Editing a minibinder against a Lentisphaera DUF1456 protein

The target is a DUF1456 family protein from Lentisphaera, or possibly one domain of it. Its binding site spans helices and loops, mixing hydrophobic side chains with many charged ones.

Target sequence: MTHNDVLRRLRFTLNINNEAIIELCEKGGRTVSEQVLDQYLKREDDEDYVECSAKDCEAFLDGVILWKRGPRDGDAPKKKLKFDNNMILRKLRIAFELRDTDMLKVLDLADMPISKSELSAFFRNEKHRNYMEVQSQLLRRFMVGLDKYLRQ

Starting binder, 72 residues: RRRRSREEEEEEAETLAMNILLYLNLLGDEDGAKLAEKYANSPEMKEIARLYEEDGMSFNAAVKRFLEIFSQ

Predicted complex (target, then binder):
């Protein structure tokens, strides 16, 4: 699952337009032009397709956190942390205030139920012996389930 | 009532503490983020995690409670 896919799926799930996405990126500390955003939203087989950078994707997710959890005028992040699928899942969890039971329900709605212990492994410190990497398929299914969970 | 194992209690507290750390870091509250890392396994953090996971305490209320306990 690419960063373009994260952006595209959240655009649909949040029902936001290009102007809102650009504003959220700015809240997260990155300026993304309308043209660059249009390129990020192209299909992968389009000649104008551009791979969305980790920095722009992270800025977008941080903007969503600030939007959903406030304050409205939050500062840019001070400390750089590894931006992988586990961090994407964590930022989505924070943005939407998902407790363990909510996280499990999201995955159940996507026909990919997991145990509480399996869920916990995604949120462990990377050096913990029980740490598990979030695979792209799990993140993809999570985002499908999140869309279902958040409708209405 | 559904019982919580000691492992579940610890996992919930660590997860919430690290989420609070990340949120406070995003806000530029470096001191608060350091406290979240330091006290992730404290009895107080475990109680906050229980209130968040079981009693419907909001995430922002959990952050506020955390800061009230561990900030001077």
């Amino acid at each position: 699952m690419t960063h373009n896919d994260v952006l595209r799926r959240l655009r649909f799930t949040l029902n936001i337009n290009n102007e809102a996405i650009i504003e959220l990126c700015e809240k997260g500390g990155r300026t993304v032009s309308e043209q660059v955003l249009d390129q990020y939203l192209k299909r992968e087989d389009d000649e104008d397709y551009v791979e969305c950078s980790a920095k722009d994707c992270e800025a977008f997710l941080d903007g969503v956190i600030l939007w959903k959890r406030g304050p409205r005028d939050g500062d840019a992040p001070k400390k750089k942390l590894k931006f992988d699928n586990n961090m994407i899942l964590r930022k989505l969890r924070i943005a939407f205030e998902l407790r363990d039971t909510d996280m499990l329900k999201v995955l159940d709605l996507a026909d990919m139920p997991i145990s509480k212990s399996e869920l916990s492994a995604f949120f462990r410190n990377e050096k913990h012996r029980n740490y598990m990497e979030v695979q792209s398929q799990l993140l993809r299914r999570f985002m499908v389930g999140l869309d279902k969970y958040l409708r209405q | 009532r559904r019982r919580r194992s000691r492992e579940e209690e610890e996992e919930e507290a660590e997860t919430l503490a690290m989420n609070i750390l990340l949120y406070l870091n995003l806000l530029g509250d470096e001191d608060g983020a350091k406290l979240a890392e330091k006290y992730a396994n404290s009895p107080e953090m475990k109680e906050i995690a229980r209130l968040y996971e079981e009693d419907g305490m909001s995430f922002n209320a959990a952050v506020k409670r955390f800061l009230e306990i561990f900030s001077q």

All structures and outcomes here come from a structure prediction model, and real binding may differ. Each trial edits the template, meaning the best binder so far, and is compared with it. Residues are the binder's unless marked as the target's.

Problem 1. Glu9, in helix 1, has no steady contact with the target. What does Glu9 to Ala do?

Solution. The edit is predicted to be helpful and enters the template. Ala9 makes no steady contact either, so the interface offers no explanation, though alanine generally suits helices.

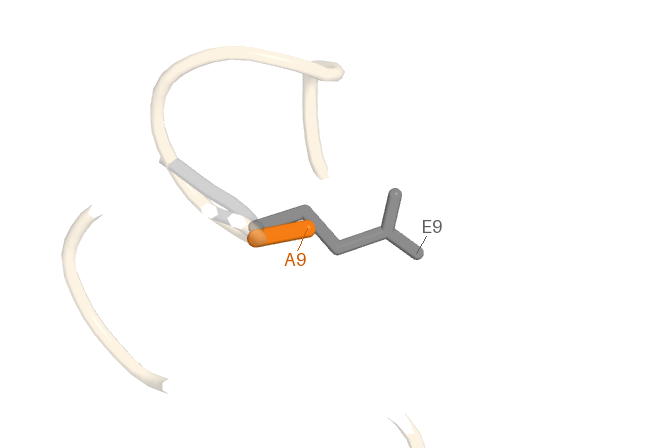
Glu9 to Ala, with no target residue near enough to draw; close-ups show old side chains in gray, new ones in orange and target residues in blue. In every panel, a dashed line is a polar contact in that particular model; the discussion ignores those that don't recur across predictions.

Problem 2. In helix 1, Glu11 hydrogen bonds to target Ser120, while Tyr23 lies against target Ile65 and Arg69 and bonds to the latter's backbone. What follows from Glu11 to Tyr with Tyr23 to Trp?

Solution. The pair is predicted to be very harmful, and the template stays. The model cannot place this binder reliably. Either larger side chain might crowd the interface.

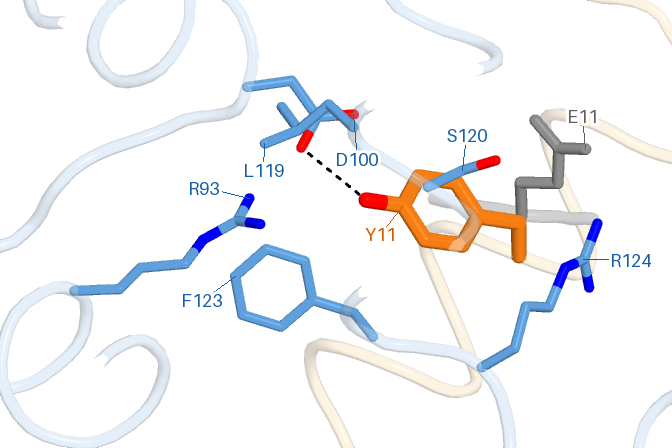
Glu11 to Tyr near target Ser120, Phe123 and Arg124.

Problem 3. Glu11 touches target Ser120, and Leu26, also in helix 1, meets target Asp62, Ile65 and Leu66. How does Glu11 to Asp with Leu26 to Ile fare?

Solution. Predicted to be helpful, both edits are carried forward. Ile26 keeps leucine's partners. Asp11 still touches target Ser120 and forms a salt bridge with target Arg124, while Glu14 loses its own. The shorter acid may suit that arginine, but this trial cannot divide the credit.

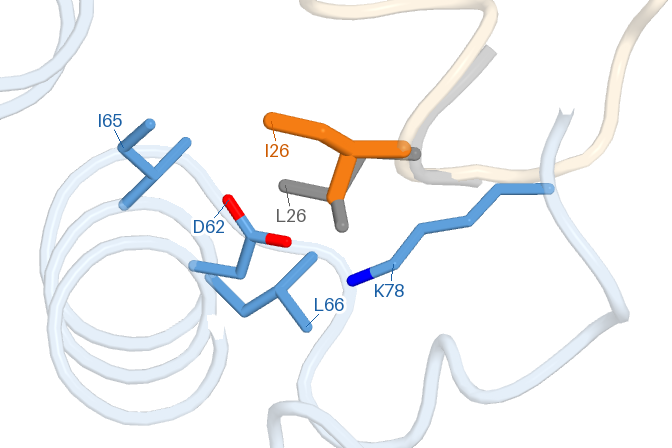
Leu26 to Ile beside target Asp62, Ile65 and Leu66.

Problem 4. Ile26 rests against target Asp62, Ile65 and Leu66. What happens with Ile26 to Lys?

Solution. The change is predicted to be very harmful, so Ile26 remains. No dependable binding arrangement emerges. Despite the nearby acid, this patch probably needs a hydrophobic partner.

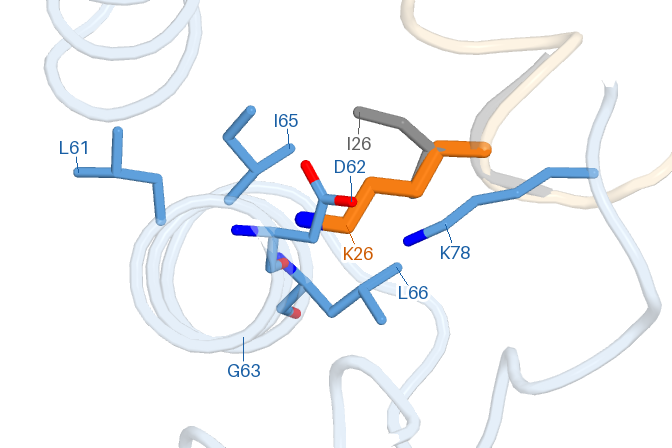
Ile26 to Lys, overlaid on the template's pose, near target Asp62, Ile65 and Leu66.

Problem 5. Asn19, in helix 1, hydrogen bonds to target Arg90 and touches target Ile94. What does Asn19 to Asp do?

Solution. On this template it is predicted to be very harmful and is dropped. Asp19 forms salt bridges with target Arg90 and Arg93, while Tyr23 loses a hydrogen bond to the backbone of target Gly70. These contacts do not explain so large a setback.

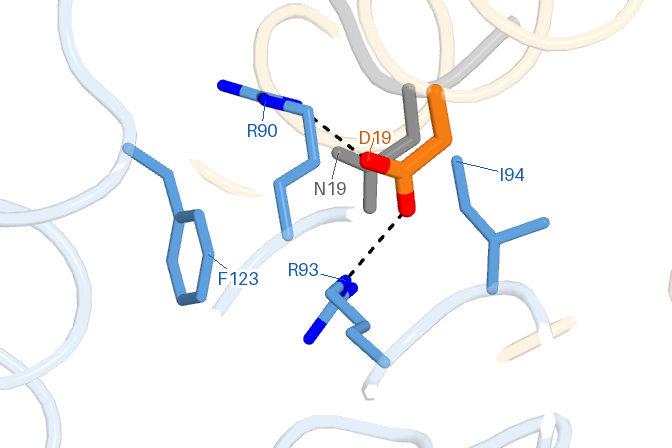
Asn19 to Asp among target Arg90, Arg93 and Ile94.

Problem 6. Glu53, in helix 3, forms a salt bridge with target Arg93, touches target Arg99 and bonds to the backbone of target Asp100, whose negative charge is close by. How does Glu53 to Lys fare?

Solution. The reversal is predicted to be very harmful, and Glu53 stays. The binder's placement becomes uncertain. Pairing with the target's arginine probably matters more than avoiding its aspartate.

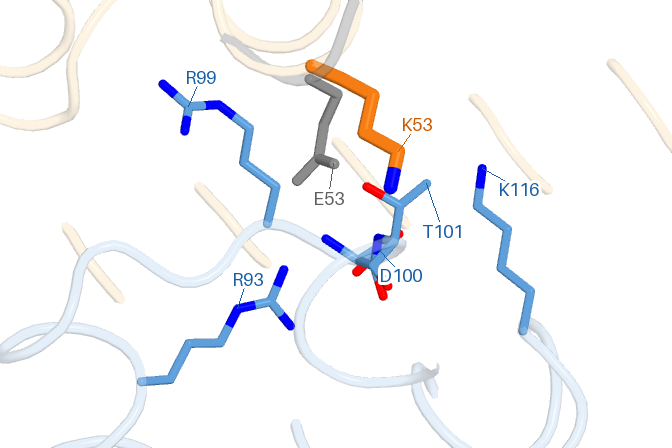
Glu53 to Lys, overlaid on the template's pose, near target Arg93, Arg99 and Asp100.

Problem 7. Phe59, in helix 4, contacts target Arg69, Ile94 and Glu97. What comes of Phe59 to Asn?

Solution. This edit is predicted to be strongly harmful and is set aside. Asn59 loses target Ile94 and the backbone hydrogen bond to target Glu97, and Asn60 loses its bond to target Arg69. A small polar side chain probably cannot replace the ring's hydrophobic cover.

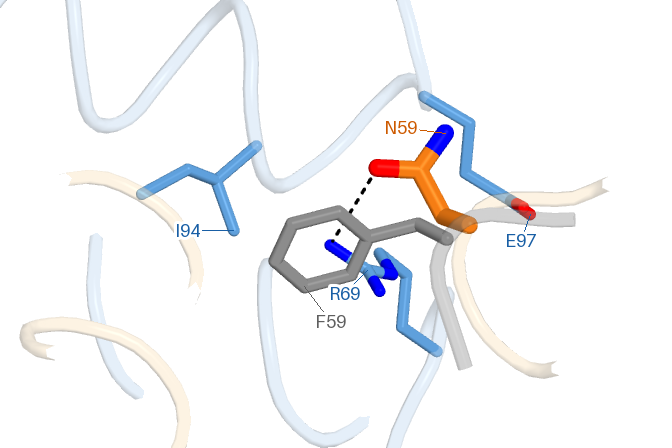
Phe59 to Asn beside target Arg69, Ile94 and Glu97.

Problem 8. Asp11 touches target Ser120 and pairs with target Arg124. What does Asp11 to Glu do?

Solution. The reversion is predicted to be harmful, so Asp11 stays. Glu11 keeps the serine contact, but the salt bridge passes back to Glu14. This isolates a contribution from Asp11 in trial 3 and suggests that the acid's length matters.

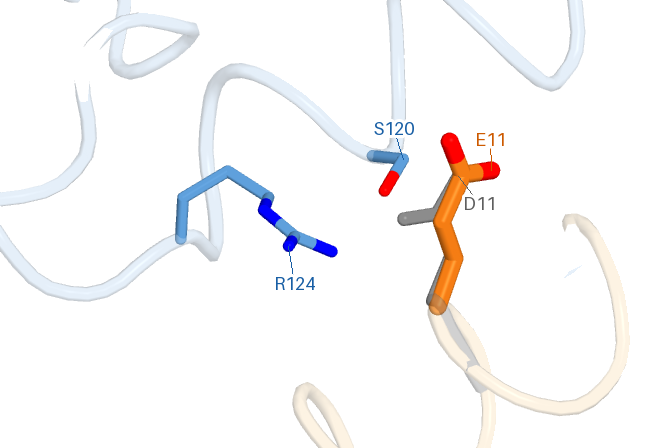
Asp11 to Glu beside target Ser120 and Arg124.

Problem 9. With Asp11 still meeting target Ser120 and Arg124, what follows from Asp11 to Leu?

Solution. Leucine is predicted to be very harmful and is not kept. It touches target Arg124 but cannot form a salt bridge, and it loses target Ser120. This polar spot seems to prefer a short acid.

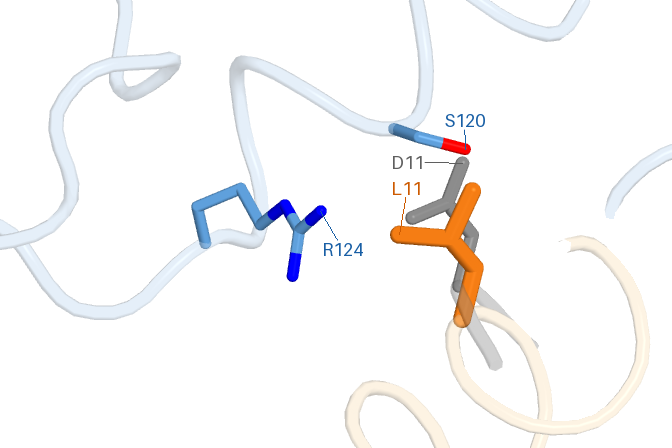
Asp11 to Leu beside target Ser120 and Arg124.

Problem 10. In helix 1, Glu14 hydrogen bonds to the backbone of target Asn125, and Leu27 touches target Pro71. How does Glu14 to Ser with Leu27 to Phe fare?

Solution. Together they are predicted to be harmful, leaving the template unchanged. Phe27 spreads across target Leu66, Gly70, Pro71 and Arg72, but Ser14 makes no steady contact and Tyr23 loses its bond to target Gly70. The lost bonds may outweigh the wider contact.

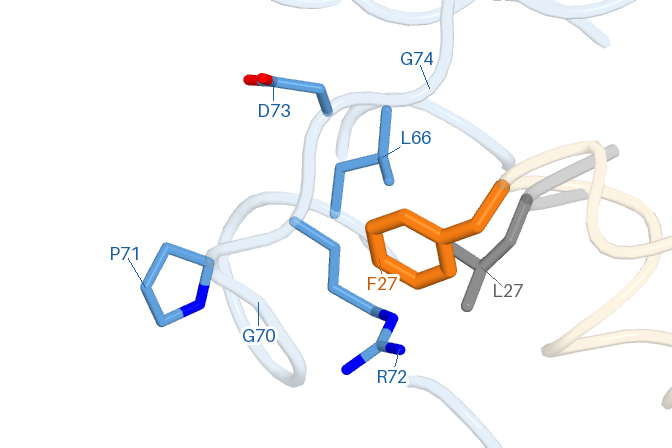
Leu27 to Phe near target Leu66, Gly70, Pro71 and Arg72.

Problem 11. Glu12, in helix 1, pairs with target Lys116 near target Asp100, and Asn19 meets target Arg90 and Ile94. What happens with Glu12 to Lys and Asn19 to Asp?

Solution. The combination is predicted to be very harmful, and neither edit is kept. Asp19 again pairs with target Arg90 and Arg93, while Lys12 faces the like charge of target Lys116. Repulsion is plausible, but Asp19 alone already fared poorly.

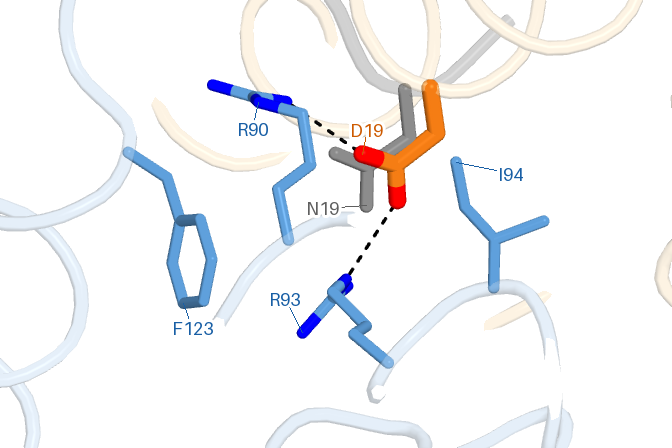
Asn19 to Asp near target Arg90, Arg93 and Ile94.

Problem 12. Tyr23 lies against target Ile65 and Arg69 and bonds to the backbone of target Arg69 and Gly70. Tyr52, in helix 3, touches target Arg99 and bonds to it through the backbone. What do Tyr23 to Phe and Tyr52 to Asn do?

Solution. They are predicted to be strongly harmful, so both tyrosines stay. Phe23, lacking a hydroxyl, loses the hydrogen bonds, and Asn52 only grazes target Arg99. Glu53 gains other bonds but loses its salt bridge with target Arg93. Either edit could be responsible.

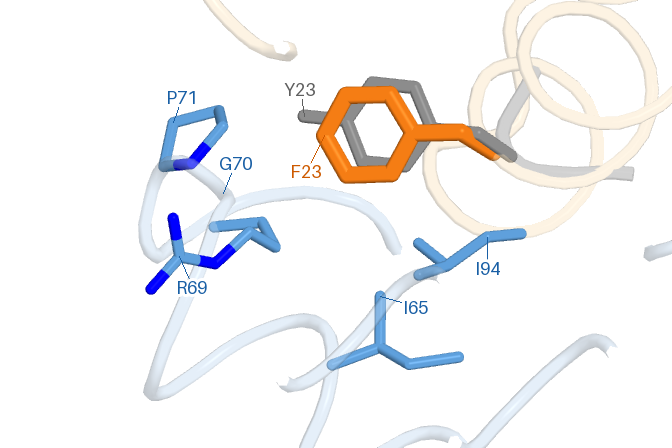
Tyr23 to Phe beside target Ile65, Arg69 and Gly70.

Problem 13. Met18, in helix 1, brushes target Arg90 and Phe123, and Asn19 meets target Arg90 and Ile94. How does Met18 to Gly with Asn19 to Asp fare?

Solution. This pair is predicted to be helpful and joins the template. Gly18 only skims target Arg90. Asp19 makes the same salt bridges as in trial 5, but now Tyr23 keeps its bond to target Gly70 and Tyr52 reaches target Glu97. Removing methionine makes the difference from that trial, perhaps by letting the helix settle around the arginines. Whether Gly18 would help without Asp19 is untested.

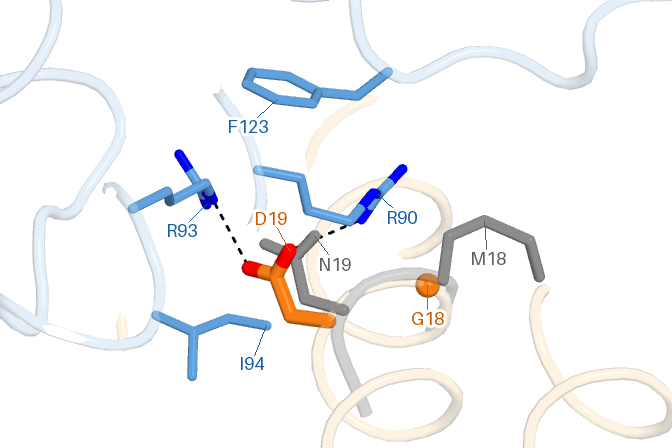
Met18 to Gly and Asn19 to Asp near target Arg90, Arg93, Ile94 and Phe123.

Problem 14. Glu12 pairs with target Lys116, and Glu53 with target Arg93. What follows from Glu12 to Gln with Glu53 to Arg?

Solution. The edits are predicted to be very harmful and are discarded. Gln12 has no steady contact, Arg53 sits near the like charge of target Lys116, and Thr15 loses target Arg90 and Phe123. Removing acids from this basic surface is the likely cost.

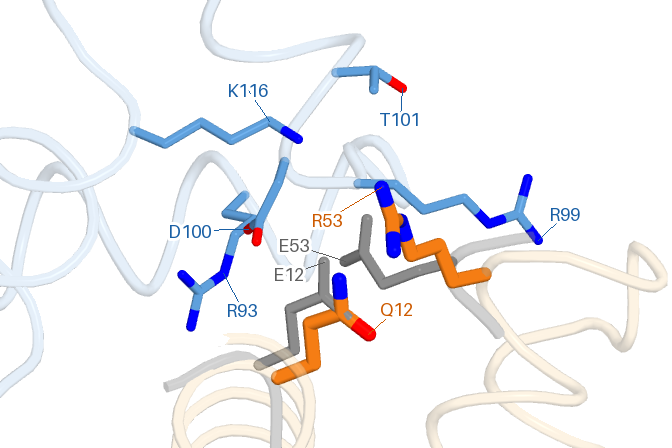
Glu12 to Gln and Glu53 to Arg near target Arg93, Asp100 and Lys116.

Problem 15. Gly18 makes only glancing contact with target Arg90. What does Gly18 to Arg do?

Solution. Arginine is predicted to be very harmful here, so glycine stays. Arg18 reaches target Asn125 but brings positive charge close to target Arg90, and Tyr23 and Asn25 lose hydrogen bonds to the target's backbone. Both charge and bulk may contribute.

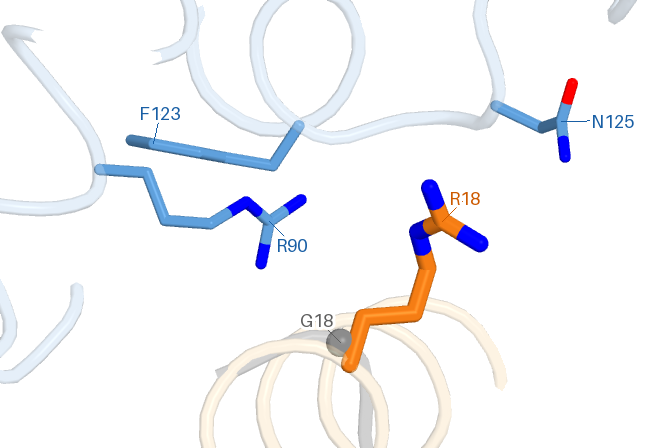
Gly18 to Arg near target Arg90, Phe123 and Asn125.

Problem 16. Leu22, in helix 1, sits among target Met87, Arg90, Lys91 and Ile94. What comes of Leu22 to Val?

Solution. Valine is predicted to be helpful, and the template takes it. It keeps the same partners, while Asn25 gains target Leu81 and Leu27 loses target Pro71. The smaller hydrophobic side chain may seat the helix more snugly.

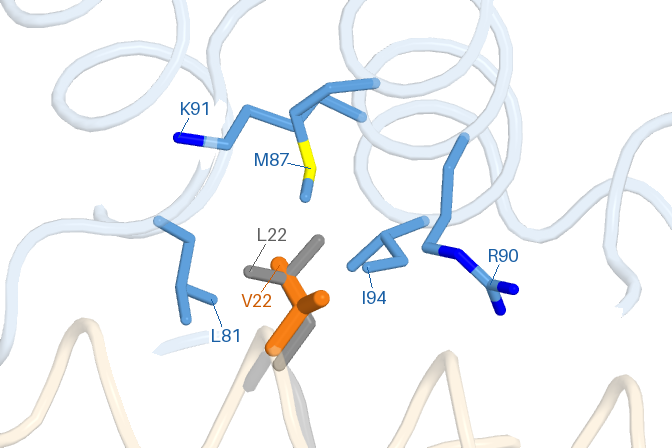
Leu22 to Val among target Met87, Arg90, Lys91 and Ile94.

Problem 17. Asp19 pairs with target Arg90 and Arg93, and Glu53 also pairs with target Arg93. How does Asp19 to Phe with Glu53 to Arg fare?

Solution. Predicted to be very harmful, neither edit goes forward. Phe19 touches target Arg90, Arg93, Ile94 and Phe123, while Arg53 has no steady partner. The ring's contacts probably cannot repay the salt bridges lost at both positions.

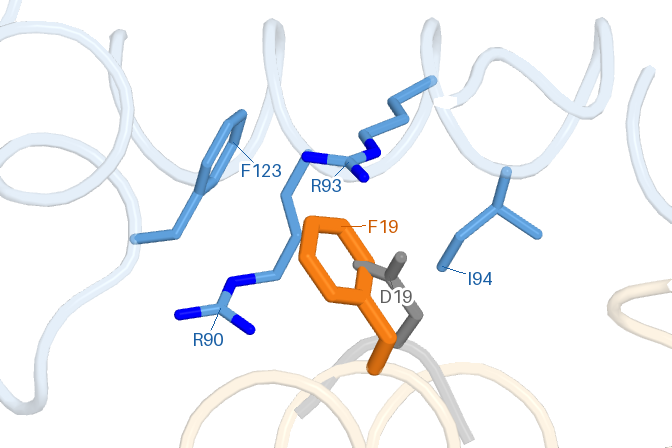
Asp19 to Phe among target Arg90, Arg93, Ile94 and Phe123.

Problem 18. Asp19 pairs with target Arg90 and Arg93, and Val22 meets target Met87, Arg90, Lys91 and Ile94. What happens with Asp19 to Tyr and Val22 to Ile?

Solution. The pair is predicted to be strongly harmful, and the template stands. Tyr19 hydrogen bonds to target Arg93 and reaches target Phe123, but the salt bridges vanish. Ile22 keeps valine's partners, while Asn25 loses target Leu81. Lost charge, added bulk or both may be responsible.

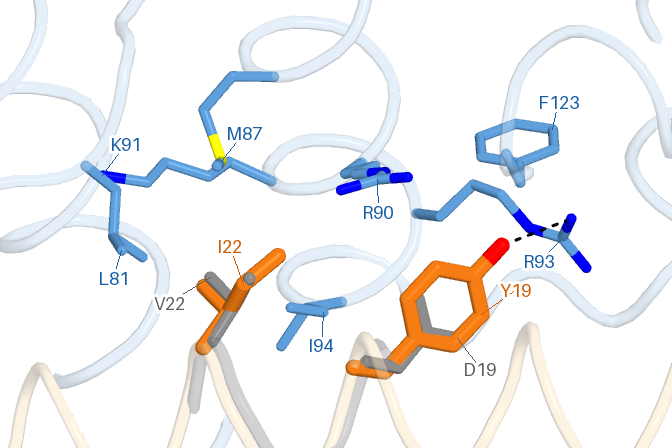
Asp19 to Tyr and Val22 to Ile near target Met87, Arg90, Arg93 and Ile94.

The best design comes from trial 16. It carries Glu9 to Ala, Glu11 to Asp, Met18 to Gly, Asn19 to Asp, Leu22 to Val and Leu26 to Ile, and is predicted to be far better than the start, with a confidently modelled interface.

Final sequence: RRRRSREEAEDEAETLAGDILVYLNILGDEDGAKLAEKYANSPEMKEIARLYEEDGMSFNAAVKRFLEIFSQ

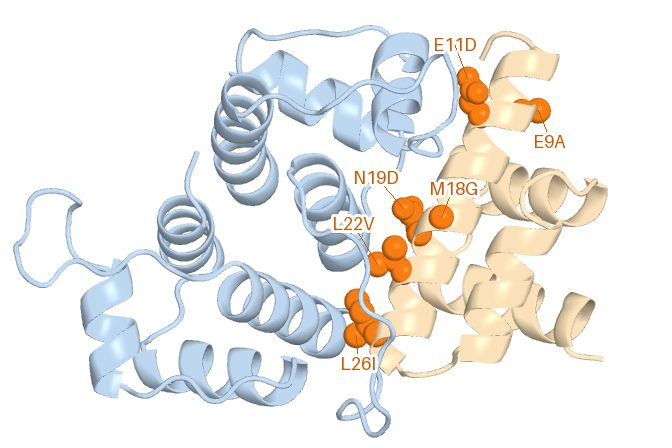
The final complex, with the target in pale blue, the binder in pale orange and side chains that differ from the start as orange spheres.

Against this target, the predictions favor well-placed acids facing the basic surface: a short Asp11 for target Arg124, Glu53 for target Arg93, and Asp19 for target Arg90 and Arg93, the last only when accompanied by Gly18. Glu12 and Glu14 also look useful, though neither was edited alone.

They also favor hydrophobic side chains of the appropriate size: a compact Val22 against target Met87 and Ile94, isoleucine or leucine at 26 against target Ile65 and Leu66, and the Phe59 ring over target Ile94. Tyr23 and Tyr52 appear worth keeping beside target Arg69 and Arg99 respectively, although that evidence comes from paired edits.

The predictions disfavor positive charge at binder positions 18, 26 and 53, a small polar residue at 59, and, in the combinations tried, rings at 11 and 19. Extra contacts or salt bridges do not by themselves improve the prediction, so each side chain is best judged together with its neighbors.